# Substitutions in a nanobody directed at a YCII-related protein

The surface covered by this nanobody (VHH) lies on a bacterial YCII-related domain-containing protein, and comprises one face of a helix, the loop leading into it and the adjacent β-strands. All structures and effects on binding described here are computed predictions, not measurements.

Target: MKFLVSVIDSQTRSPHTPQEIKAIDDFNDKLSAHGQRIFAGGLDSPASAIVFDNRNGANKSSEGPFISSDEFFSGFWIIEAESMEIAKELAAEGSRSCNRKVELRPLLG

Starting design: QVQLVESGGGLVQAGDSLRLSCAASGLTLSDYIMGWFRQAPGREREFVASIQWSDGTTYGTDSVKGRFAISRDNAKNTMYLQMNSLKPEDTAVYYCAAVRYTPYGNSKWYWGQGTQVTVSS

Predicted starting complex, target first:
Amino acid sequence: MKFLVSVIDSQTRSPHTPQEIKAIDDFNDKLSAHGQRIFAGGLDSPASAIVFDNRNGANKSSEGPFISSDEFFSGFWIIEAESMEIAKELAAEGSRSCNRKVELRPLLG
Amino acid sequence: QVQLVESGGGLVQAGDSLRLSCAASGLTLSDYIMGWFRQAPGREREFVASIQWSDGTTYGTDSVKGRFAISRDNAKNTMYLQMNSLKPEDTAVYYCAAVRYTPYGNSKWYWGQGTQVTVSS
């Protein structure tokens, strides 16, 4: 089963410390050792987002995130896990490693 | 070829001061965070202090705040750790590190060989 683990940050949050960076790298190594790491990456700030809305030929776009919020996605993992219970454990470990709130969501298919 | 070379460790008494140095070569440090980690016998390596090379922003762990100060000499590609009011619990091998952060990917770490600091009662 595949899951998205989204990292949630706020505009008042400091950058990652070297301790957090090392913990993230250690977590990535553990995921890879168990075949559980598909992909991971960081996201630029919400100010870098662009929304395109072409539903029904609308031809609209706007700069900024699709919703104005104090919290935003700052990164993510796509993981492979045998069950939802294993995925929950991995998401909790990911949250501890990056010292950030995360959201776990299963991929459809 | 990347090299981080620590110096300045030694044996001192509790309450004394030491200054550690880390000379970096083979890196363009402006993209890096440099820092100090330490490892006491039978314990895991722990973070001590860091400096963002580009702007000089520093961070230190709570156990060393007010006693240790990190600094840099940009012209010499050298980082320093001033350790004041040393305690026996500061006894460890001190490692210099440099990391170019890759958000949620695997970052590239470089490590020195370490320098021993021993603080006797």
């Amino acid at each position: 089963m595949k899951f998205l683990v989204s990292v949630i940050d706020s505009q008042t949050r400091s950058p990652h410390t070297p301790q957090e960076i090392k913990a993230i790298d250690d977590f990535n190594d553990k995921l890879s050792a168990h075949g559980q790491r598909i992909f991971a990456g960081g996201l630029d700030s919400p100010a870098s987002a662009i929304v395109f809305d072409n539903r029904n030929g609308a031809n609209k776009s706007s700069e900024g995130p699709f919703i104005s919020s104090d919290e935003f996605f700052s990164g993510f993992w796509i993981i492979e896990a045998e069950s939802m219970e294993i995925a929950k454990e991995l998401a909790a470990e990911g949250s501890r490693s990056c010292n950030r709130k995360v959201e776990l969501r299963p991929l459809l298919g | 070829q990347v090299q981080l070379v620590e110096s300045g460790g030694g044996l001192v008494q509790a309450g004394d001061s030491l200054r550690l140095s880390c000379a970096a070569s083979g890196l363009t440090l402006s993209d890096y965070i440099m820092g100090w980690f330490r490892q006491a016998p039978g314990r895991e390596r722990e973070f001590v202090a860091s400096i963002q090379w580009s702007d000089g922003t520093t961070y230190g762990t709570d156990s060393v705040k007010g006693r240790f100060a990190i600094s840099r000499d940009n012209a010499k590609n050298t980082m320093y750790l001033q350790m004041n009011s040393l305690k026996p619990e500061d006894t460890a091998v001190y490692y210099c590190a440099a990391v170019r952060y890759t958000p949620y990917g695997n970052s590239k770490w470089y490590w020195g060989q370490g320098t021993q600091v021993t603080v006797s009662s």

Numbering runs sequentially along each chain, without an antibody scheme. Substitutions are always in the binder, and the residues they contact belong to the target. Each candidate is made from and compared with the working design, the best one up to that point.

## S54K/Y104F/N106G/W109F

Ser54 in CDR2 has no stable contact. In CDR3, Tyr104 fills a pocket lined by target Val7, Ile24, Gly41, Gly75, Trp77 and Cys98, and hydrogen-bonds to His16 and, through its backbone, Asn28. Binder Asn106 hydrogen-bonds to Asp29, while Trp109 rests on Pro18, Ile21 and Lys22 and hydrogen-bonds to Asp25.

The candidate is predicted to bind worse and has no reliable pose. Removing several hydrogen-bonding groups at once may be responsible.

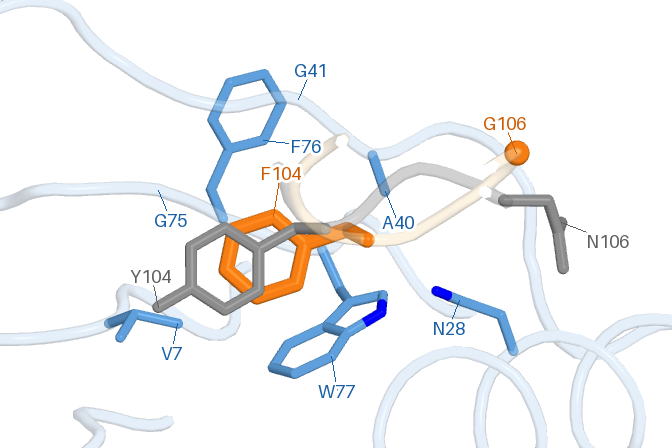
Y104F and N106G near target Val7, Asn28 and Trp77, with old side chains in gray, new ones in orange and target residues in blue. Only one of the repeated predictions is pictured each time, with dashes for its possible hydrogen bonds; the description keeps to bonds found in a majority of the models.

## Y59W/Y101F/G105L/N106I

Tyr59 in CDR2 lies against target Thr17, and Tyr101 in CDR3 against His16 and Ile21. Binder Gly105 and Asn106 hydrogen-bond to Asn28 and Asp29, respectively.

The calculation disfavors this set, leaving its placement uncertain. Leucine and isoleucine may be poor partners for this polar stretch of helix.

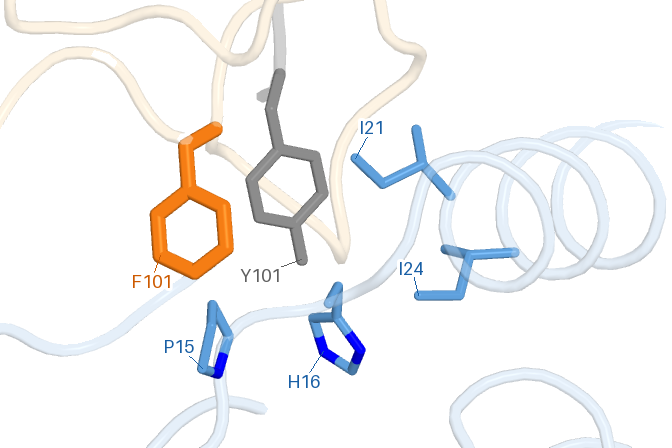
Y101F beside target Pro15, His16, Ile21 and Ile24.

## Y59W/Y101Q/Y104R/G105N

These substitutions replace the tyrosines at target Thr17, at His16 and Ile21, and in the pocket, along with the glycine bonded to Asn28.

Together they are predicted to weaken binding. No dependable complex emerges, possibly because a charged arginine is ill suited to the largely nonpolar pocket that Tyr104 occupies here.

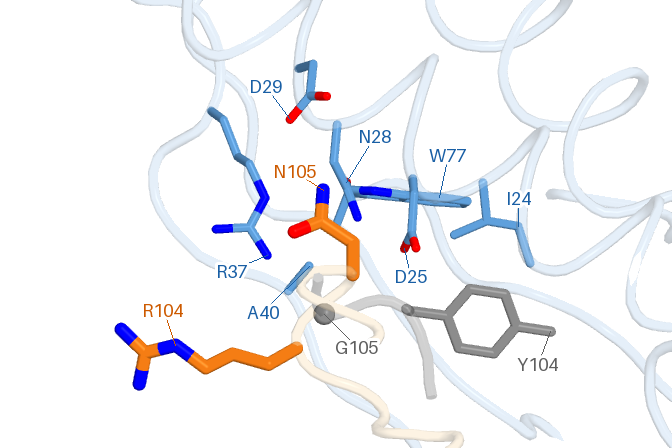
Y104R and G105N near target Ile24, Asn28, Arg37 and Trp77.

## Y104L

Only the pocket tyrosine changes, the residue that reaches target Val7, Ile24 and Trp77 and bonds to His16.

Leucine is predicted to be deleterious, and the binder cannot be placed with confidence. Hydrophobicity alone appears insufficient, since leucine lacks the reach, flat ring and hydroxyl of tyrosine.

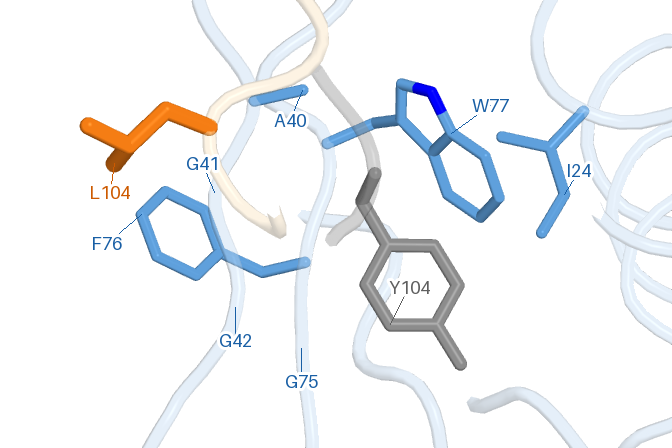
Y104L among target Ile24, Gly41, Gly75 and Trp77.

## Q52W/Y101R/N106G/W109F

Gln52 in CDR2 makes no persistent contact. Tyr101 and Trp109 both touch target Ile21, and Asn106 and Trp109 bond to Asp29 and Asp25, respectively.

Worse binding is predicted, with an unresolved pose. Glycine and phenylalanine cannot supply those side-chain hydrogen bonds, although any of the substitutions could contribute.

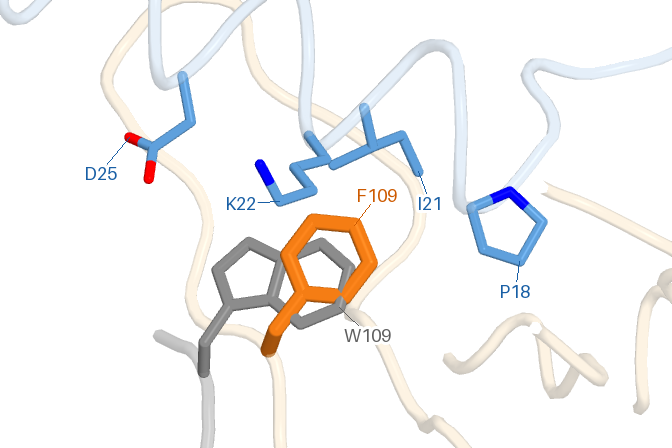
W109F beside target Pro18, Ile21, Lys22 and Asp25.

## Y101L

This substitution isolates the CDR3 tyrosine lying against target His16 and Ile21.

It is predicted to be harmful and yields no trustworthy model of the complex. A flat ring may fit this site better than a branched aliphatic side chain.

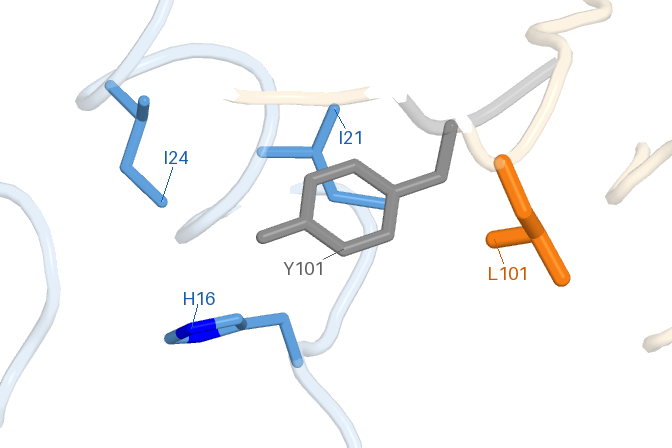
Y101L next to target His16, Ile21 and Ile24.

## P103N/Y104H

Pro103 in CDR3 forms a backbone-to-backbone hydrogen bond with target Gly42, next to the pocket held by Tyr104.

The pair is disfavored by the calculation, and its docking is uncertain. Histidine may be too small and polar for the pocket, and losing proline may also loosen the loop.

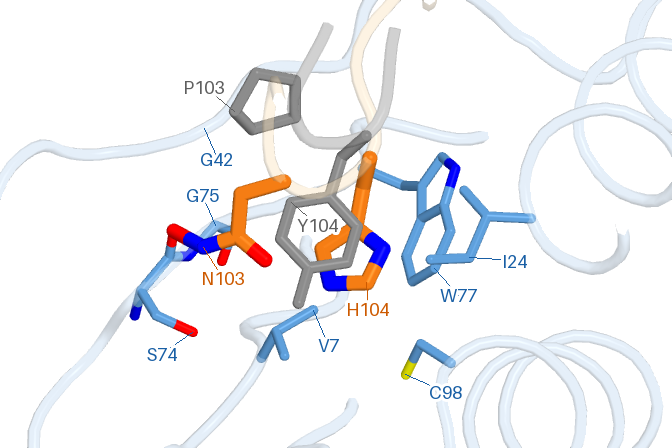
P103N and Y104H near target Val7, Ile24, Gly42 and Trp77.

## Y101L/P103A

Tyr101 contacts target His16 and Ile21, while Pro103 pairs with the Gly42 backbone.

This candidate is predicted to bind worse and lacks a well-defined pose. Y101L does the same alone, so little can be inferred about alanine. The starting sequence remains the working design.

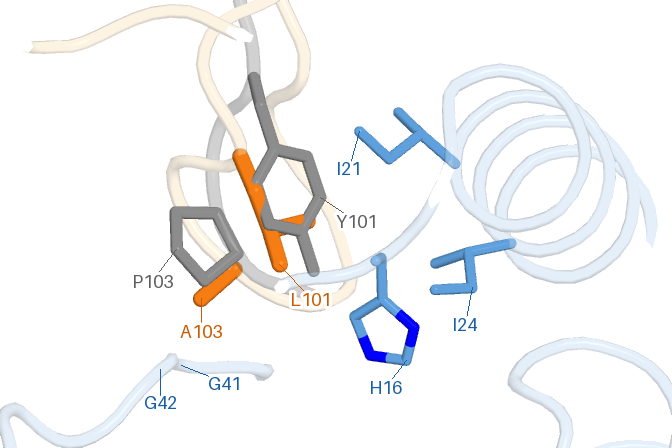
Y101L and P103A near target His16, Ile21, Gly41 and Gly42.

## P103W/G105N

Pro103 and Gly105 flank the pocket tyrosine and use their backbones to bond to target Gly42 and Asn28, respectively.

The pair is predicted to strengthen binding and enters the working design. Trp103 keeps the backbone bond and lays its side chain against target Arg13 and Gly42, while Asn105 hydrogen-bonds to Arg37. Binder Tyr104 loses contact with Gly41 and Cys98. The added aromatic surface and new polar contact plausibly outweigh that loss, but their contributions cannot be separated.

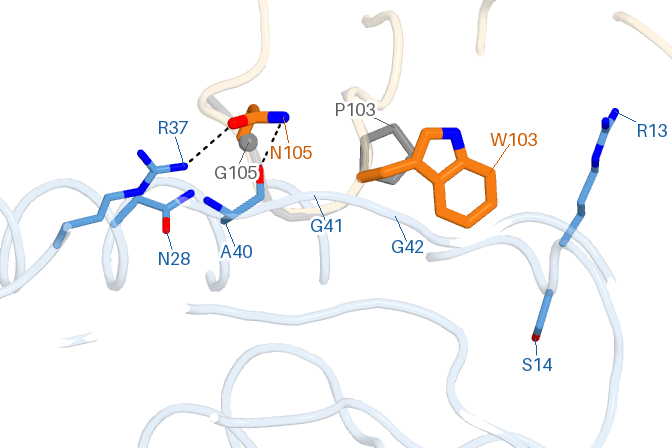
P103W and G105N with target Arg13, Asn28, Arg37 and Gly42.

## Y104F/N106G

Tyr104 now touches target Val7, Ile24, Gly75 and Trp77, and hydrogen-bonds to His16 and, through its backbone, Asn28 and Arg37. Asn106 still bonds to Asp29.

The calculation strongly disfavors the pair and gives no reliable pose. Loss of the tyrosine hydroxyl, added flexibility from glycine, or both could account for this.

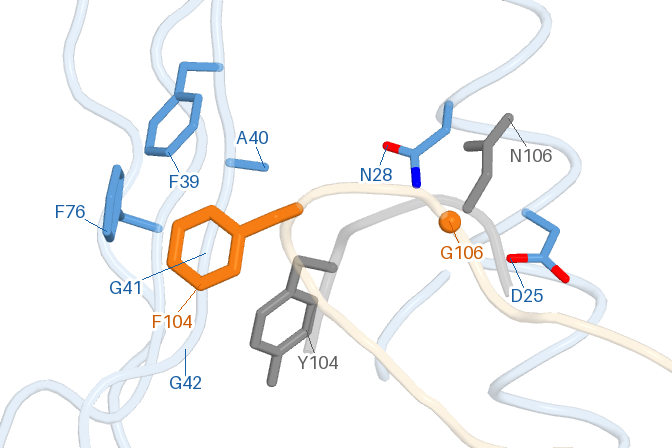
Y104F and N106G near target Asp25, Asn28, Phe39 and Gly41.

## Y59T/Y101L/Y104V/N106E

Tyr59 touches target Thr17, Tyr104 occupies the pocket, and Asn106 bonds to Asp29. Tyr101 now hydrogen-bonds to His16 as well as contacting it, Ile21 and Ile24.

The combination is predicted to be deleterious, with no settled orientation. Valine is probably too short for the pocket, and Y101L is already disfavored in the starting design.

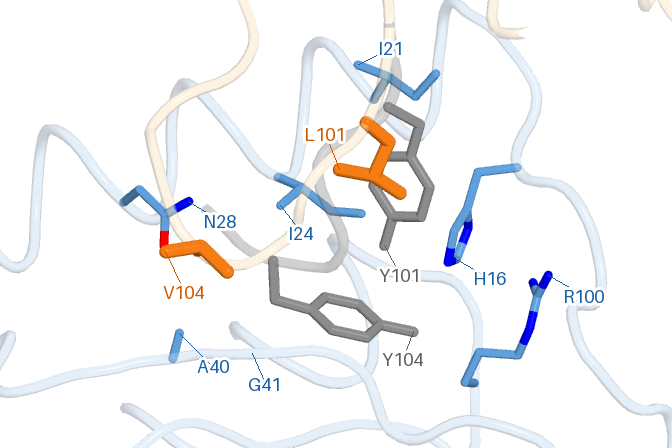
Y101L and Y104V near target His16, Ile21, Ile24 and Asn28.

## Y59L

Tyr59 in CDR2 contacts only target Thr17.

Its replacement is predicted to be neutral and is not retained. Leucine makes the same contact, suggesting that this site does not require an aromatic ring.

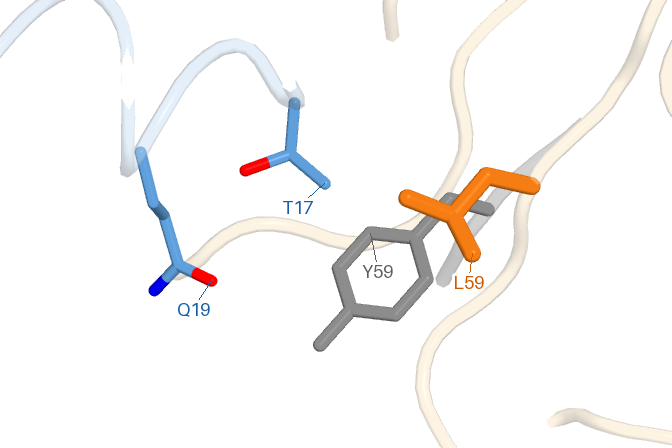
Y59L beside target Thr17 and Gln19.

## S54K/T57R/Y59L/Y101H

Neither Ser54 nor Thr57 in CDR2 engages the target consistently. Tyr59 touches target Thr17, and Tyr101 lies against His16, Ile21 and Ile24, with a hydrogen bond to His16.

This candidate is predicted to bind far better and becomes the working design. Arg57 forms a salt bridge with target Asp9 and hydrogen-bonds to the backbones of Ser10 and Arg13, while Lys54 bonds to the Leu43 backbone. Leu59 spreads across Ser14, Pro15 and Thr17, and His101 stays against Ile21 and Ile24.

The pose also shifts. Binder Gln52 reaches target Pro15, and Trp103 reaches the pocket residues Val7 and Ile24. Binder Ile33 and Ser50 leave Pro18, and Phe47 leaves Gln19. The long, basic side chains probably give CDR2 an anchor it lacked, though no single substitution can be credited.

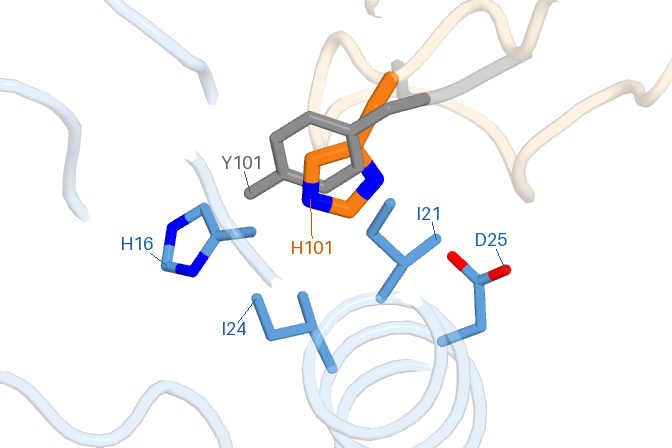
Y101H beside target His16, Ile21, Ile24 and Asp25.

## I33E/L59M/N106R/S107D

Ile33 in CDR1 only grazes target Pro15, His16 and Ile21, whereas Leu59 covers Ser14, Pro15 and Thr17. In CDR3, Asn106 touches Asp25 and bonds to Asp29, and Ser107 bonds to Asp25 through both backbone and side chain.

Binding is predicted to weaken greatly, and the pose becomes indeterminate. Asp107 would face the like charge of target Asp25, and Glu33 would sit near nonpolar residues, either of which could be costly.

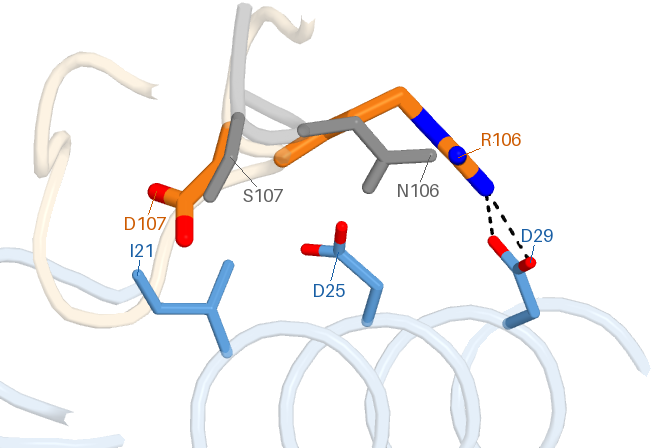
N106R and S107D near target Ile21, Asp25 and Asp29.

## L59I

Leu59, which lies across target Ser14, Pro15 and Thr17, is exchanged for its isomer.

The substitution is predicted to be very harmful. Ile59 retains only Thr17, and binder Lys54 loses its bond to the Leu43 backbone. Branching closer to the main chain probably prevents the same fit against the loop and displaces CDR2.

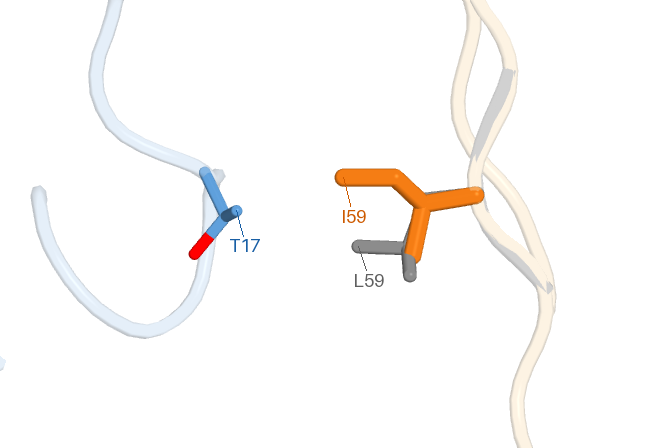
L59I beside target Thr17.

## Y104R

In the shifted pose, Tyr104 is out of the pocket, resting on target Phe39 with a backbone hydrogen bond to Arg37.

Arginine is predicted to be beneficial and is carried forward. It makes the same contacts, so these do not explain the gain. Its presence in an earlier disfavored candidate, when position 104 filled the pocket, suggests that its effect depends on the pose, although other substitutions accompanied it there.

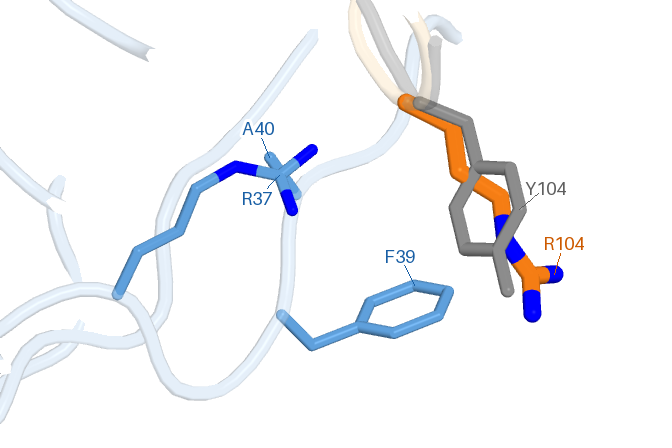
Y104R with target Arg37, Phe39 and Ala40.

## N106E

Asn106 lies against target Asp25 and hydrogen-bonds to Asp29.

Glutamate is predicted to leave binding essentially unchanged and is not adopted. It sits close to both aspartates, binder Arg57 approaches the like-charged target Arg100, and Trp103 loses a backbone bond to Arg37. The contacts do not reveal why these apparent penalties are tolerated.

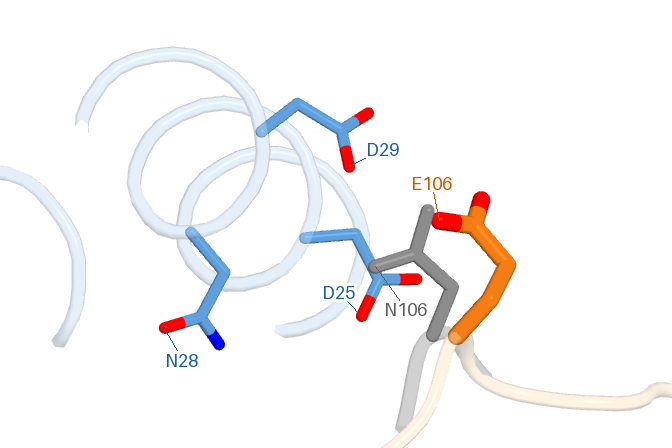
N106E near target Asp25, Asn28 and Asp29.

## The final design and the preferences of the target

The best design carries S54K/T57R/Y59L/Y101H/P103W/Y104R/G105N. It has a confidently modelled interface and is predicted to bind far better than the starting design.

Final design: QVQLVESGGGLVQAGDSLRLSCAASGLTLSDYIMGWFRQAPGREREFVASIQWKDGRTLGTDSVKGRFAISRDNAKNTMYLQMNSLKPEDTAVYYCAAVRHTWRNNSKWYWGQGTQVTVSS

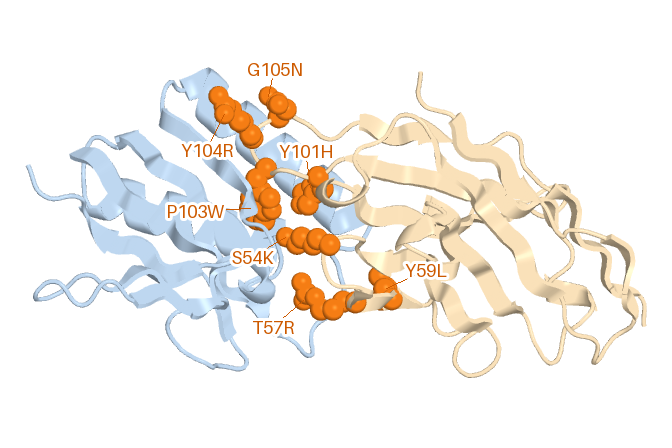
The whole final complex, with the target in pale blue, the binder in pale orange and side chains that differ from the start as orange spheres.

The predictions favor a large aromatic residue in the pocket formed by target Val7, Ile24, Gly41, Trp77 and Cys98. Tyr104 serves initially, and Trp103 does so in the final design, where Arg104 is preferred over tyrosine beside Phe39. Backbone hydrogen bonds from binder residues 102 to 104 fasten CDR3 to target Gly42, Asn28 and Arg37.

In CDR2, the favored arrangement has long, basic side chains at 54 and 57, reaching the target Leu43 backbone and Asp9, with leucine at 59 against Ser14, Pro15 and Thr17. Along the target helix, it has a ring at 101 against Ile21 and Ile24, a small hydrogen-bond donor at 107 facing Asp25, and aromatic Phe37, Phe47 and Trp109 around Pro18. Position 106 accepts asparagine or glutamate.

The calculations argue against a smaller aliphatic residue in the pocket, leucine at 101 and isoleucine at 59. Glycine at 106, phenylalanine at 109 and aspartate at 107 are also suspect, but appear only in disfavored combinations.